Engineer: The target is a DUF1858 domain-containing protein from Candidatus Bathyarchaeota archaeon: MSKEKITENTTLEEILKHPETSSVLVKHGIYCPTCPYARFEMAMLKISDVARSYGANLDVLLKELNEAVEKGQ

The starting antibody Fv, numbered sequentially along each chain, heavy (HC) and light (LC), is: VH: EVQLVQSGAEVKKPGASVKVSCKASGFSSKDKYVHWVRQRPGQGLEWIGWIDASDGETMFDPKFQGKARITVDASISTAYLELSRLRSDDTAVYYCSRNAYSYWGQGTLVTVSS VL: AVVMTQTPLSLPVTLGQPASISCKSSQSLEHGKPLVSLNWFQQRPGQSPKRLIYLLLILDSGVPDRFSGSGSGTDFTLKISRVEAEDLGVYYCWQSLDDIITFGQGTKLEIK

Backbone model:
């Protein structure tokens, strides 16, 4: 599988295609496994917008998400 | 340029059907949901339903179930809203919207009168 | 279906003053989670609706920071810190918690 780097412009939908990222998102207060039906929003929702608005440290989050994806490959 | 262009205004008699189109350009293939919303004269917004363009799954507000049909022709990047058994209280502006409501069509006035 | 109730339905304002619009849902839009499926549209006279705020707190691109969303559970608020003429129009809250989208009735922001 190709190795795609998660960036500030990567959507939540793309991130969640990697099941190993869900625990990282939860740690940073971003992911809800029983949430919603905001699924059309997740396809277009950039991780940077969520992190900024919900007070997550974007740099730490991106590093940990990429580490989780690399480890799961 | 990202754009949603809807078909022109329609005048229909009660009992007829109408099919409104919404042509998309400049959208990512990841942007797969199309929503339809109407606004009757002097009133608020009413959600009709959505379609997932990737697999054709639809969802409707119960009051539009059986009255509205939403389809997509992916080859021309166009979504359709079809309303049947039109009544005078179906007179409204009908909007399409994509990208979780960040882009809206210009609206299509459908007038139902005898 | 989740019922969304806005108050007031009409809000007379003075330019330069703050404005506040309330939206209440018939059930919680959160389940102990940070992302809240409460959103706001703005519709200026004669125009299509415009997404203003989504997932409670996120301002859409180009929306000035005088707009803010807040709330929790079933009680939500849209605030404009200083109303400008371009802010006049109708504001709708809407929920995206489930597959069926529901809107508030709208709040018309108009000059006193």
């Amino acid at each position: 599988m190709s190795k795609e780097k998660i960036t500030e412009n990567t959507t939540l939908e793309e991130i969640l295609k990697h099941p190993e990222t869900s625990s990282v998102l939860v740690k940073h207060g971003i992911y809800c496994p029983t949430c919603p039906y905001a699924r059309f929003e997740m396809a277009m929702l950039k991780i940077s917008d969520v992190a900024r608005s919900y007070g997550a440290n974007l740099d730490v989050l991106l590093k940990e998400l990429n580490e989780a994806v690399e480890k799961g490959q | 340029e990202v754009q949603l262009v809807q078909s022109g205004a329609e005048v229909k008699k009660p009992g007829a059907s109408v099919k409104v189109s919404c042509k998309a350009s400049g959208f990512s293939s990841k942007d797969k949901y199309v929503h339809w919303v109407r606004q009757r004269p002097g009133q608020g917004l009413e959600w009709i339903g959505w379609i997932d363009a990737s697999d054709g799954e639809t969802m409707f507000d119960p009051k539009f179930q059986g009255k509205a049909r939403i389809t997509v022709d992916a080859s021309i990047s166009t979504a359709y809203l079809e309303l049947s058994r039109l009544r005078s209280d179906d007179t409204a502006v009908y909007y399409c919207s994509r990208n979780a409501y960040s882009y809206w069509g210009q609206g299509t006035l459908v007038t139902v009168s005898s | 279906a989740v019922v969304m109730t806005q108050t007031p339905l009409s809000l007379p304002v003075t330019l330069g003053q703050p404005a506040s619009i309330s939206c209440k849902s018939s059930q919680s839009l959160e389940h102990g989670k940070p992302l809240v499926s409460l959103n706001w549209f703005q519709q200026r006279p004669g125009q299509s609706p415009k997404r203003l705020i989504y997932l409670l707190l996120i301002l859409d691109s180009g929306v000035p920071d005088r707009f803010s969303g807040s709330g929790s559970g079933t009680d939500f608020t849209l605030k404009i810190s200083r109303v400008e003429a371009e802010d006049l129009g109708v504001y709708y809250c809407w929920q995206s918690l489930d597959d069926i989208i529901t809107f508030g009735q709208g709040t018309k922001l108009e000059i006193k």

Analyst: Every structure and outcome here comes from prediction, with no affinity measured.

Engineer: The first step is HC N99R + LC D99Y + LC I101K. HC N99 has no steady contact, LC D99 forms a salt bridge with target R39, and LC I101 rests against target F40. How would these substitutions change the interaction?

Analyst: They are predicted to weaken it, so the starting design remains the running best. No reliable pose emerges. Removing a salt bridge and putting a charge beside an aromatic ring are both plausible costs.

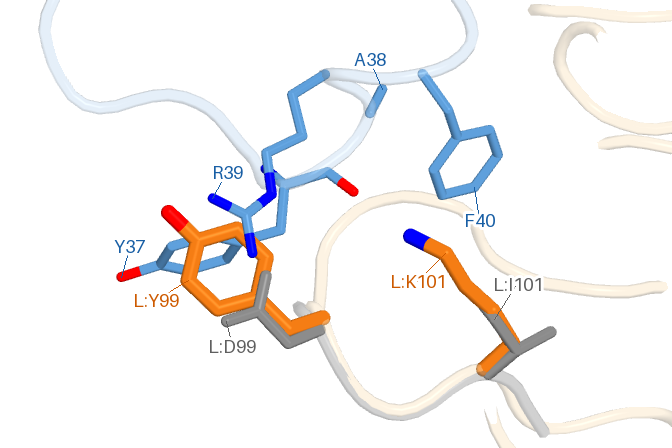
LC D99Y + LC I101K laid onto the earlier pose near target R39 and F40, with old side chains gray, new ones orange and target residues blue. In every panel, a dashed line is a polar contact in that particular model; a bond that most other predictions lack is treated as absent in the text.

Engineer: HC H35 contacts target F40, while LC K33 has no steady partner. Is HC H35Y + LC K33S expected to keep, gain or lose binding?

Analyst: It is expected to keep it, and is not carried forward. HC Y35 still meets target F40, and LC S33 grazes target Y37. One ring apparently stands in for another.

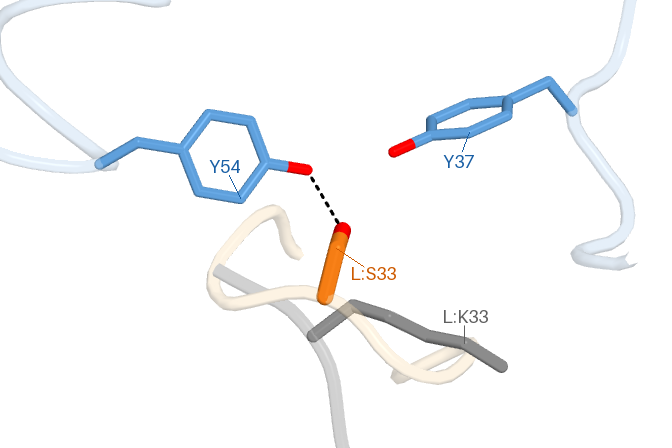
LC K33S near target Y37 and Y54, with the old binder laid onto the new pose.

Engineer: LC Y54 hydrogen-bonds to target D49, and LC S96 to target E41. Is LC Y54F + LC S96K an improvement over the running best?

Analyst: No, it is predicted to be on par. LC F54 lies against target E41 and L45, while LC K96 forms a salt bridge with target E41 and reaches Y37 and F40. The pose shifts and sheds other contacts, so gains and losses may cancel.

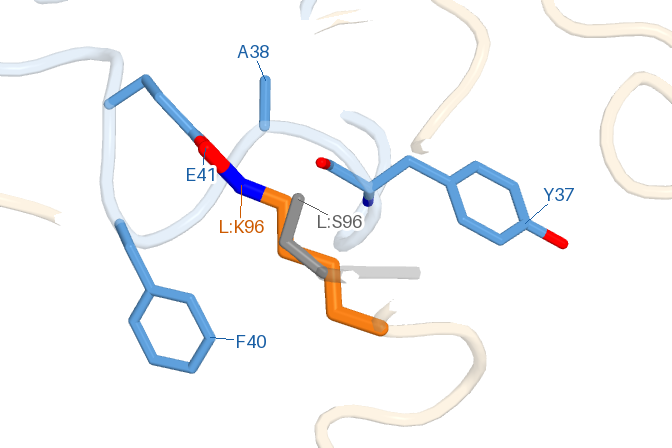
LC S96K with target Y37, F40 and E41.

Engineer: LC Y54 bonds to target D49, LC L55 touches target E41 and L45, and LC D99 pairs with target R39. Can LC Y54N + LC L55D + LC D99E be regarded as beneficial?

Analyst: No, it is modelled as detrimental, with no dependable pose. One possible cause is the aspartate replacing leucine beside acidic target E41 and hydrophobic L45.

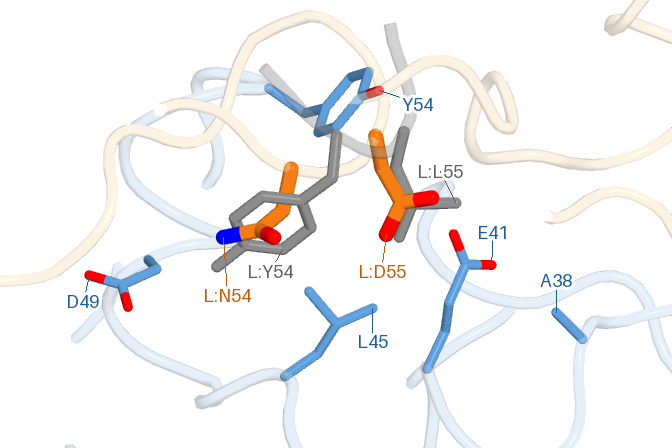
LC L55D + LC Y54N with target E41, L45 and D49.

Engineer: HC K32 grazes target E13, HC Y33 lies against target R39 and F40, and LC S37 has no steady contact. How would HC K32R + HC Y33F + LC S37H change the interaction?

Analyst: It is predicted to strengthen it greatly, and becomes the running best. HC R32 forms a salt bridge with target E13, and HC F33 adds target A43 to its contacts. LC H37 meets target Y37 and hydrogen-bonds to E41. Elsewhere, LC D99 gains a bond to the backbone of target R39. Longer polar reach and a less polar ring could both help, though this step cannot divide the credit.

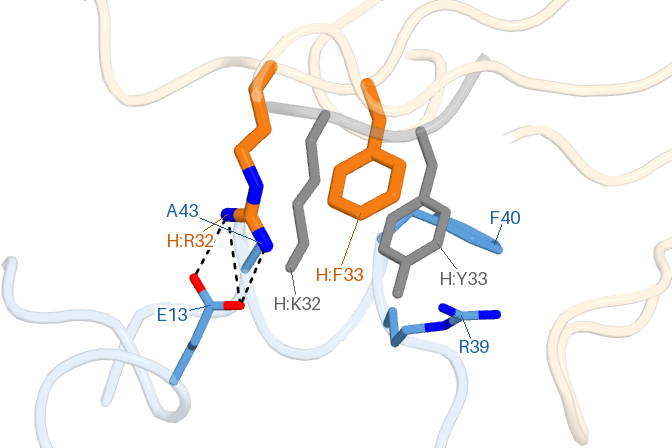
HC Y33F + HC K32R with target E13, R39, F40 and A43.

Engineer: HC A100 now sits against target F40 and M44, and LC K33 brushes target Y31 and C32. Should HC A100N + LC K33S keep, gain or lose binding?

Analyst: It is expected to gain binding, and both substitutions are carried forward. HC N100 keeps the same partners, and LC S33 lightly touches target Y31, Y37 and Y54. LC L35 gains packing against target Y37, and LC S96 against target F40, while LC P34 and V36 lose some contacts. The benefit may come from this resettling, with neither substitution isolated.

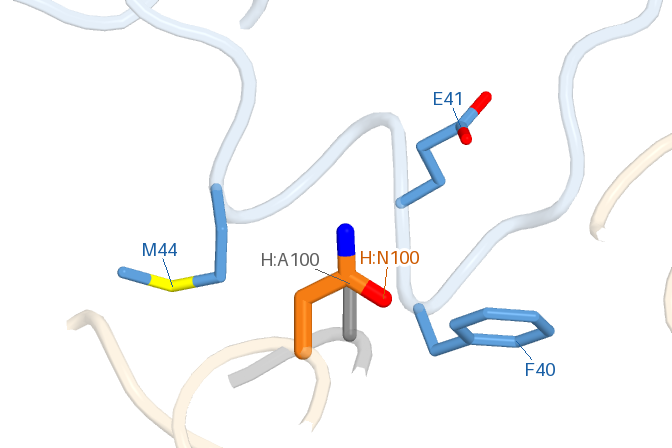
HC A100N with target F40, E41 and M44.

Engineer: HC N99 grazes target M44, LC L57 grazes target R52, and LC I58 rests on target D49 and R52. Does HC N99L + LC L57F + LC I58T improve on the running best?

Analyst: No, it is computed to be on par and is set aside. HC L99 packs against target M44 and LC F57 against target R52. LC T58 hydrogen-bonds to that arginine but gives up the isoleucine's packing, which may offset the gains.

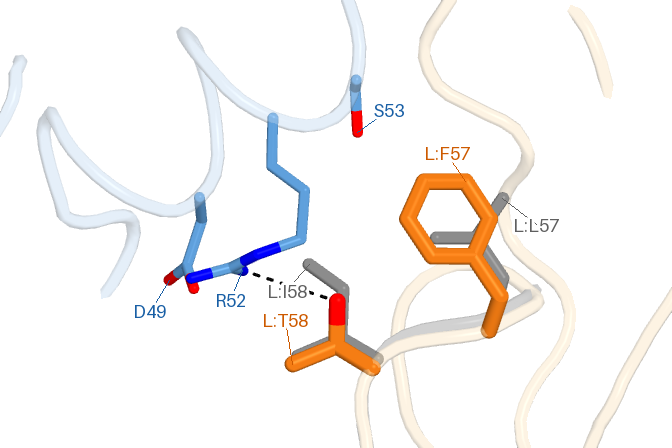
LC I58T + LC L57F with target D49, R52 and S53.

Engineer: HC K30 skims target E4, E14, A43 and M44. LC L35 contacts target Y37 and Y54, and LC S96 touches target F40 and bonds to E41. Is HC K30I + LC L35Y + LC S96D beneficial?

Analyst: No, it is predicted to be highly detrimental, and the pose is uncertain. The aspartate may repel target E41, and the tyrosine may crowd the leucine's site.

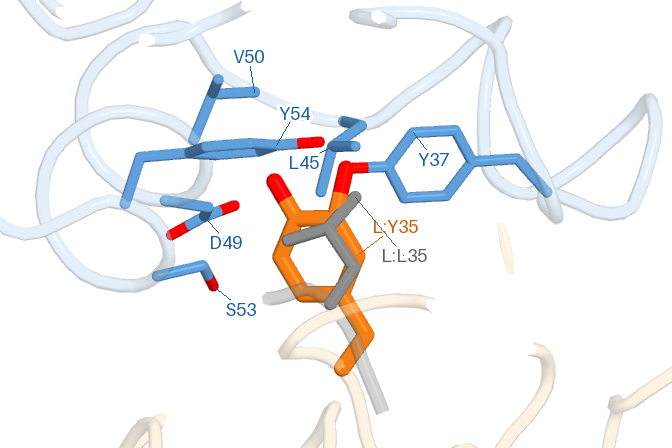
LC L35Y with target Y37, S53 and Y54.

Engineer: HC N100 sits against target F40 and M44. How would HC N100K alone change the interaction?

Analyst: It would weaken it sharply, by prediction. Lysine keeps both partners, but HC D31 loses target M44, HC W50 loses target F40, and HC R32 comes close to the like charge of target R39. A long, charged side chain seems to fit this hydrophobic spot only at its neighbours' expense.

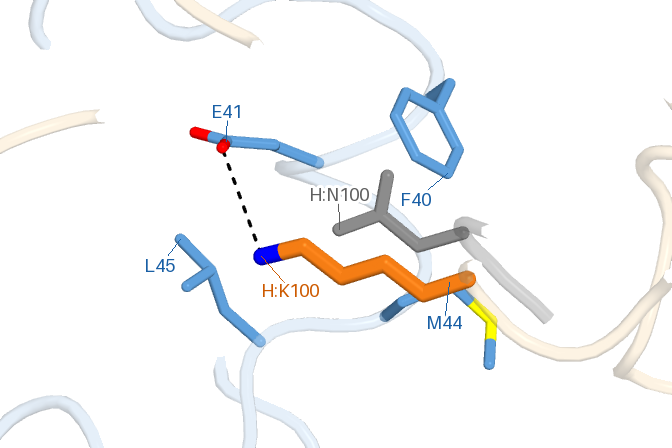
HC N100K with target F40, E41 and M44.

Engineer: LC L97 only brushes target P36 and A38. Is LC L97F expected to keep, gain or lose binding?

Analyst: It is expected to keep it, so the leucine stays. Phenylalanine makes the same faint contacts, probably too far out for extra bulk to matter.

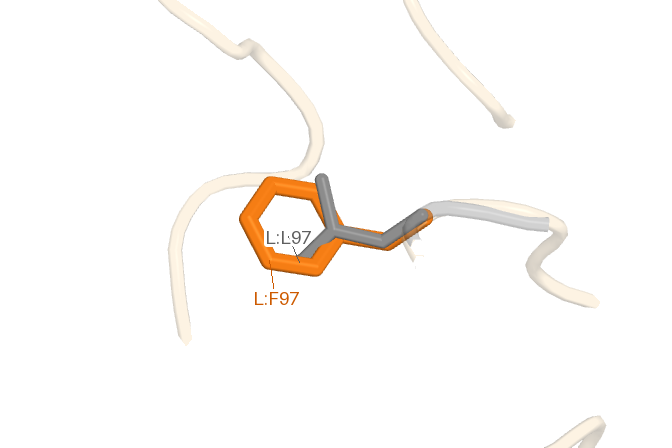
LC L97F, with no target residue close enough to be drawn.

Engineer: LC L35 contacts target Y37 and Y54, LC H37 engages target Y37 and E41, and LC I58 meets target D49 and R52. Is LC L35Y + LC H37M + LC I58R an improvement?

Analyst: No, it is a large predicted setback, without a trustworthy pose. Methionine cannot replace the histidine's hydrogen bond, and arginine may repel target R52. LC L35Y again accompanies a loss, but is not isolated.

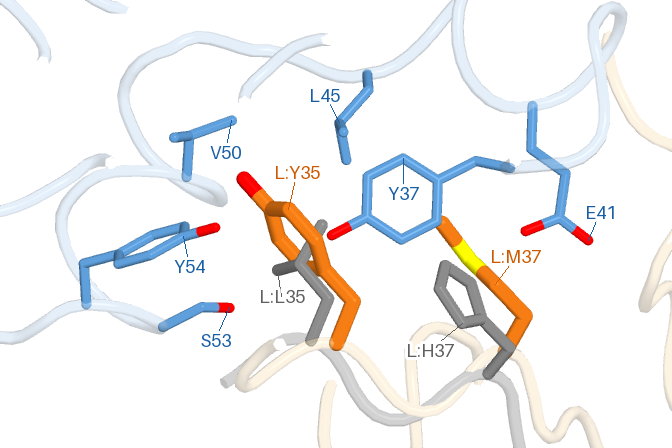
LC L35Y + LC H37M with target Y37, E41 and Y54.

Engineer: LC S96 touches target F40 and bonds to E41, while LC L97 skims target P36 and A38. Can LC S96R + LC L97V be considered beneficial?

Analyst: No, it is modelled as strongly detrimental. LC R96 forms a salt bridge with target E41 and packs widely, while LC V97 has no steady contact. LC H31 loses target P36, and HC N100 loses target M44. Arginine may displace its neighbours, although lysine is tolerated here in the earlier, shifted pose, so size alone is not the explanation.

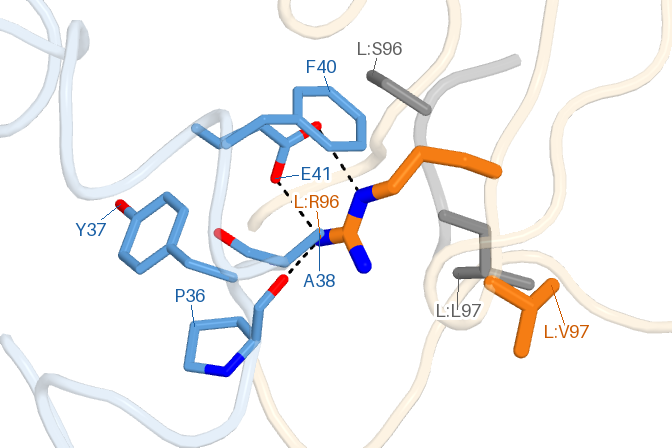
LC S96R + LC L97V with target P36, Y37, F40 and E41.

Engineer: LC G32 grazes target Y31, LC L35 lies against target Y37 and Y54, and LC Y54 bonds to target D49. What would LC G32L + LC L35E + LC Y54D do to the interaction?

Analyst: It is predicted to weaken it greatly. LC L32 brushes target C35 and Y54, and LC E35 hydrogen-bonds to target Y37 and S53. However, LC D54 has no steady partner, and LC I58 also loses target D49. Repulsion between the two aspartates may contribute.

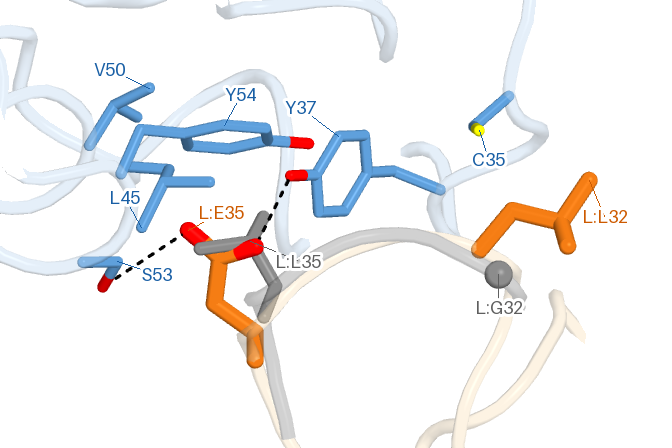
LC L35E + LC G32L with target C35, Y37, S53 and Y54.

Engineer: HC F33 contacts target R39, F40 and A43, HC E57 pairs with target R39, and HC N100 meets target F40 and M44. Should HC F33Y + HC E57D + HC N100S keep, gain or lose binding?

Analyst: It is expected to lose a great deal. HC Y33 hydrogen-bonds to target R39, HC D57 keeps the salt bridge, and HC S100 bonds to the backbone of target F40. Yet some packing against target F40, A43 and M44 disappears, suggesting that polar bonds compensate poorly here.

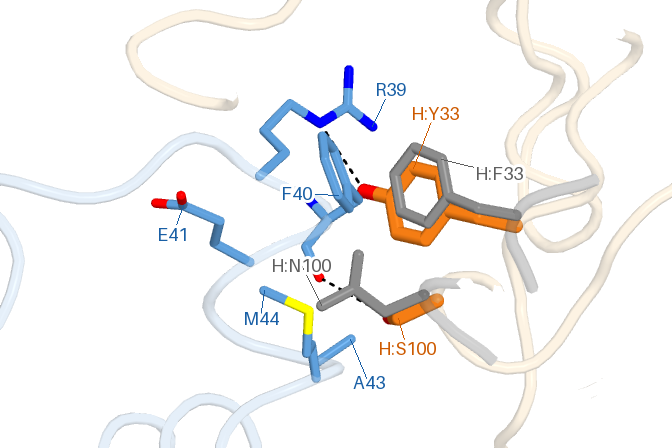
HC F33Y + HC N100S with target R39, F40, A43 and M44.

Engineer: HC R32 forms a salt bridge with target E13. Is HC R32S an improvement over the running best?

Analyst: No, it is predicted to be a step backward. Serine makes no steady contact, and although HC N99 gains packing against target M44, that probably cannot make up for the lost charge pair.

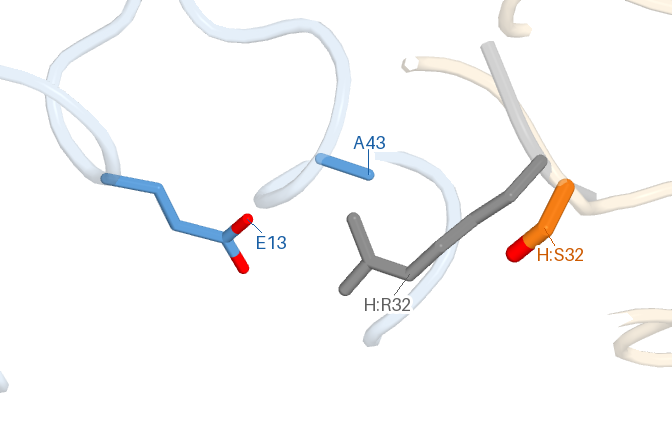
HC R32S with target E13 and A43.

Engineer: HC F33 rests against target R39, F40 and A43. Can HC F33Y on its own be regarded as beneficial?

Analyst: No, it is computed to be highly detrimental. Tyrosine keeps the same partners, so its own contacts do not explain the loss. Elsewhere, HC N100 loses target M44, and LC H31 loses its bond to the backbone of target P36. Accommodating the hydroxyl may disturb the wider fit.

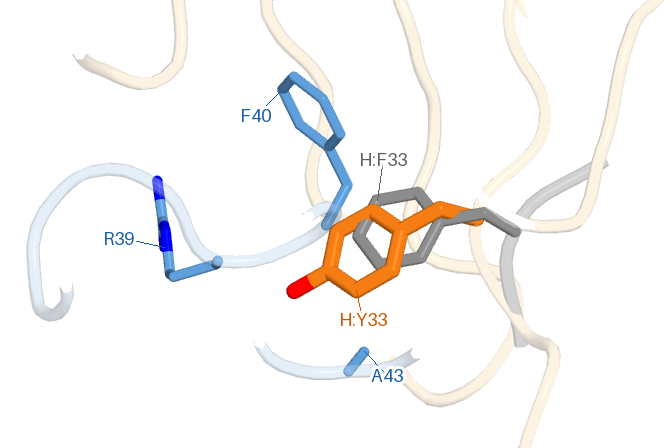
HC F33Y with target R39, F40 and A43.

Engineer: LC L57 only just reaches target R52. How would LC L57F alone change the interaction?

Analyst: It is predicted to strengthen it, and becomes the running best. LC F57 lies against target R52 and S53, plausibly because a flat ring offers arginine a broad surface. This suggests that HC N99L, LC I58T or both mask its benefit in the earlier combination.

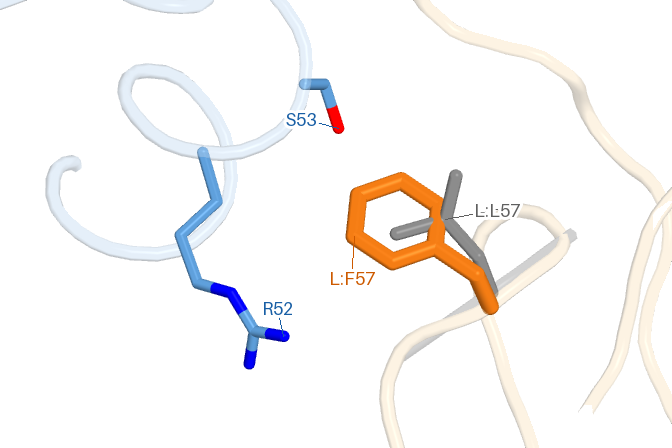
LC L57F with target R52 and S53.

Engineer: HC R32 pairs with target E13, HC F33 contacts target R39, F40 and A43, and LC W94 grazes target F40. Is HC R32N + HC F33V + LC W94Y expected to keep, gain or lose binding?

Analyst: It is expected to lose heavily, and is dropped. HC N32 and LC Y94 have no steady contacts, HC V33 misses target A43, and LC D99 loses its salt bridge to target R39. HC D52 and D55 pair with that arginine instead, apparently without making up for the shorter side chains.

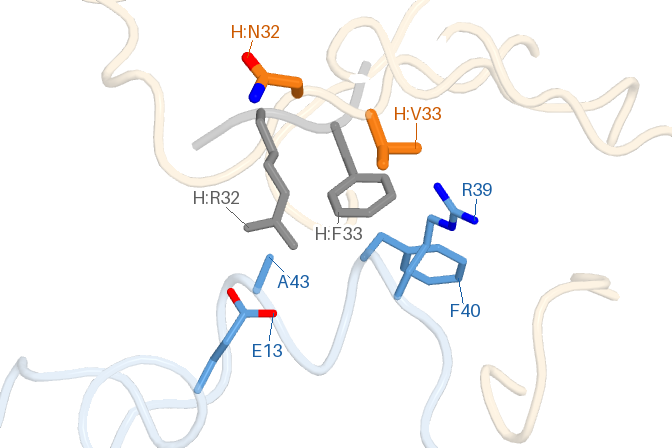
HC F33V + HC R32N with target E13, R39, F40 and A43.

Engineer: Which design is best overall?

Analyst: The one carrying HC K32R + HC Y33F + HC A100N + LC K33S + LC S37H + LC L57F. It ranks far above the start, with a confidently predicted interface: VH: EVQLVQSGAEVKKPGASVKVSCKASGFSSKDRFVHWVRQRPGQGLEWIGWIDASDGETMFDPKFQGKARITVDASISTAYLELSRLRSDDTAVYYCSRNNYSYWGQGTLVTVSS VL: AVVMTQTPLSLPVTLGQPASISCKSSQSLEHGSPLVHLNWFQQRPGQSPKRLIYLLFILDSGVPDRFSGSGSGTDFTLKISRVEAEDLGVYYCWQSLDDIITFGQGTKLEIK

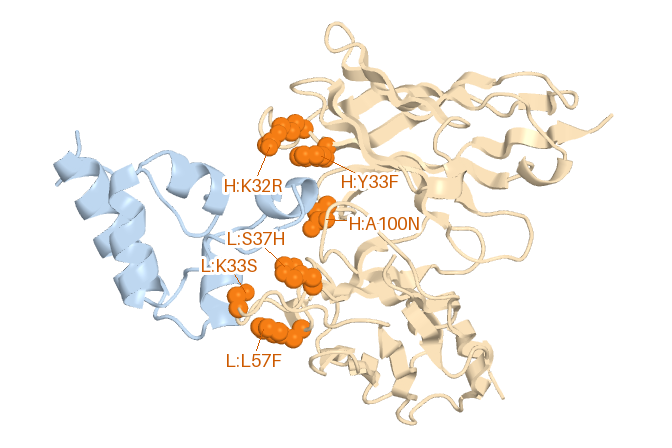
The whole final complex, with the target pale blue, the binder pale orange and side chains that differ from the start as orange spheres.

Engineer: What does this target want from a binder?

Analyst: The predictions favor close packing around target F40, supplied by HC F33, H35, W50 and N100 with LC S96 and I101. Single substitutions strongly support phenylalanine over tyrosine at HC 33, and asparagine over lysine at HC 100.

Around that core, they favor complementary charges: HC R32 and K30 for target E13 and E14, and HC E57 and LC D99 for target R39. Hydrogen-bond donors serve the other acids, with LC H37 and S96 at target E41 and LC Y54 at target D49. LC L35 covers target Y37 and Y54, and an aromatic ring at LC 57 suits target R52 and S53.

The predictions argue against shortening HC R32 and, from combined substitutions only, against acids near target E41 or D49 and tyrosine at LC 35. They also disfavor adding polar bonds at the cost of packing around target F40 and M44.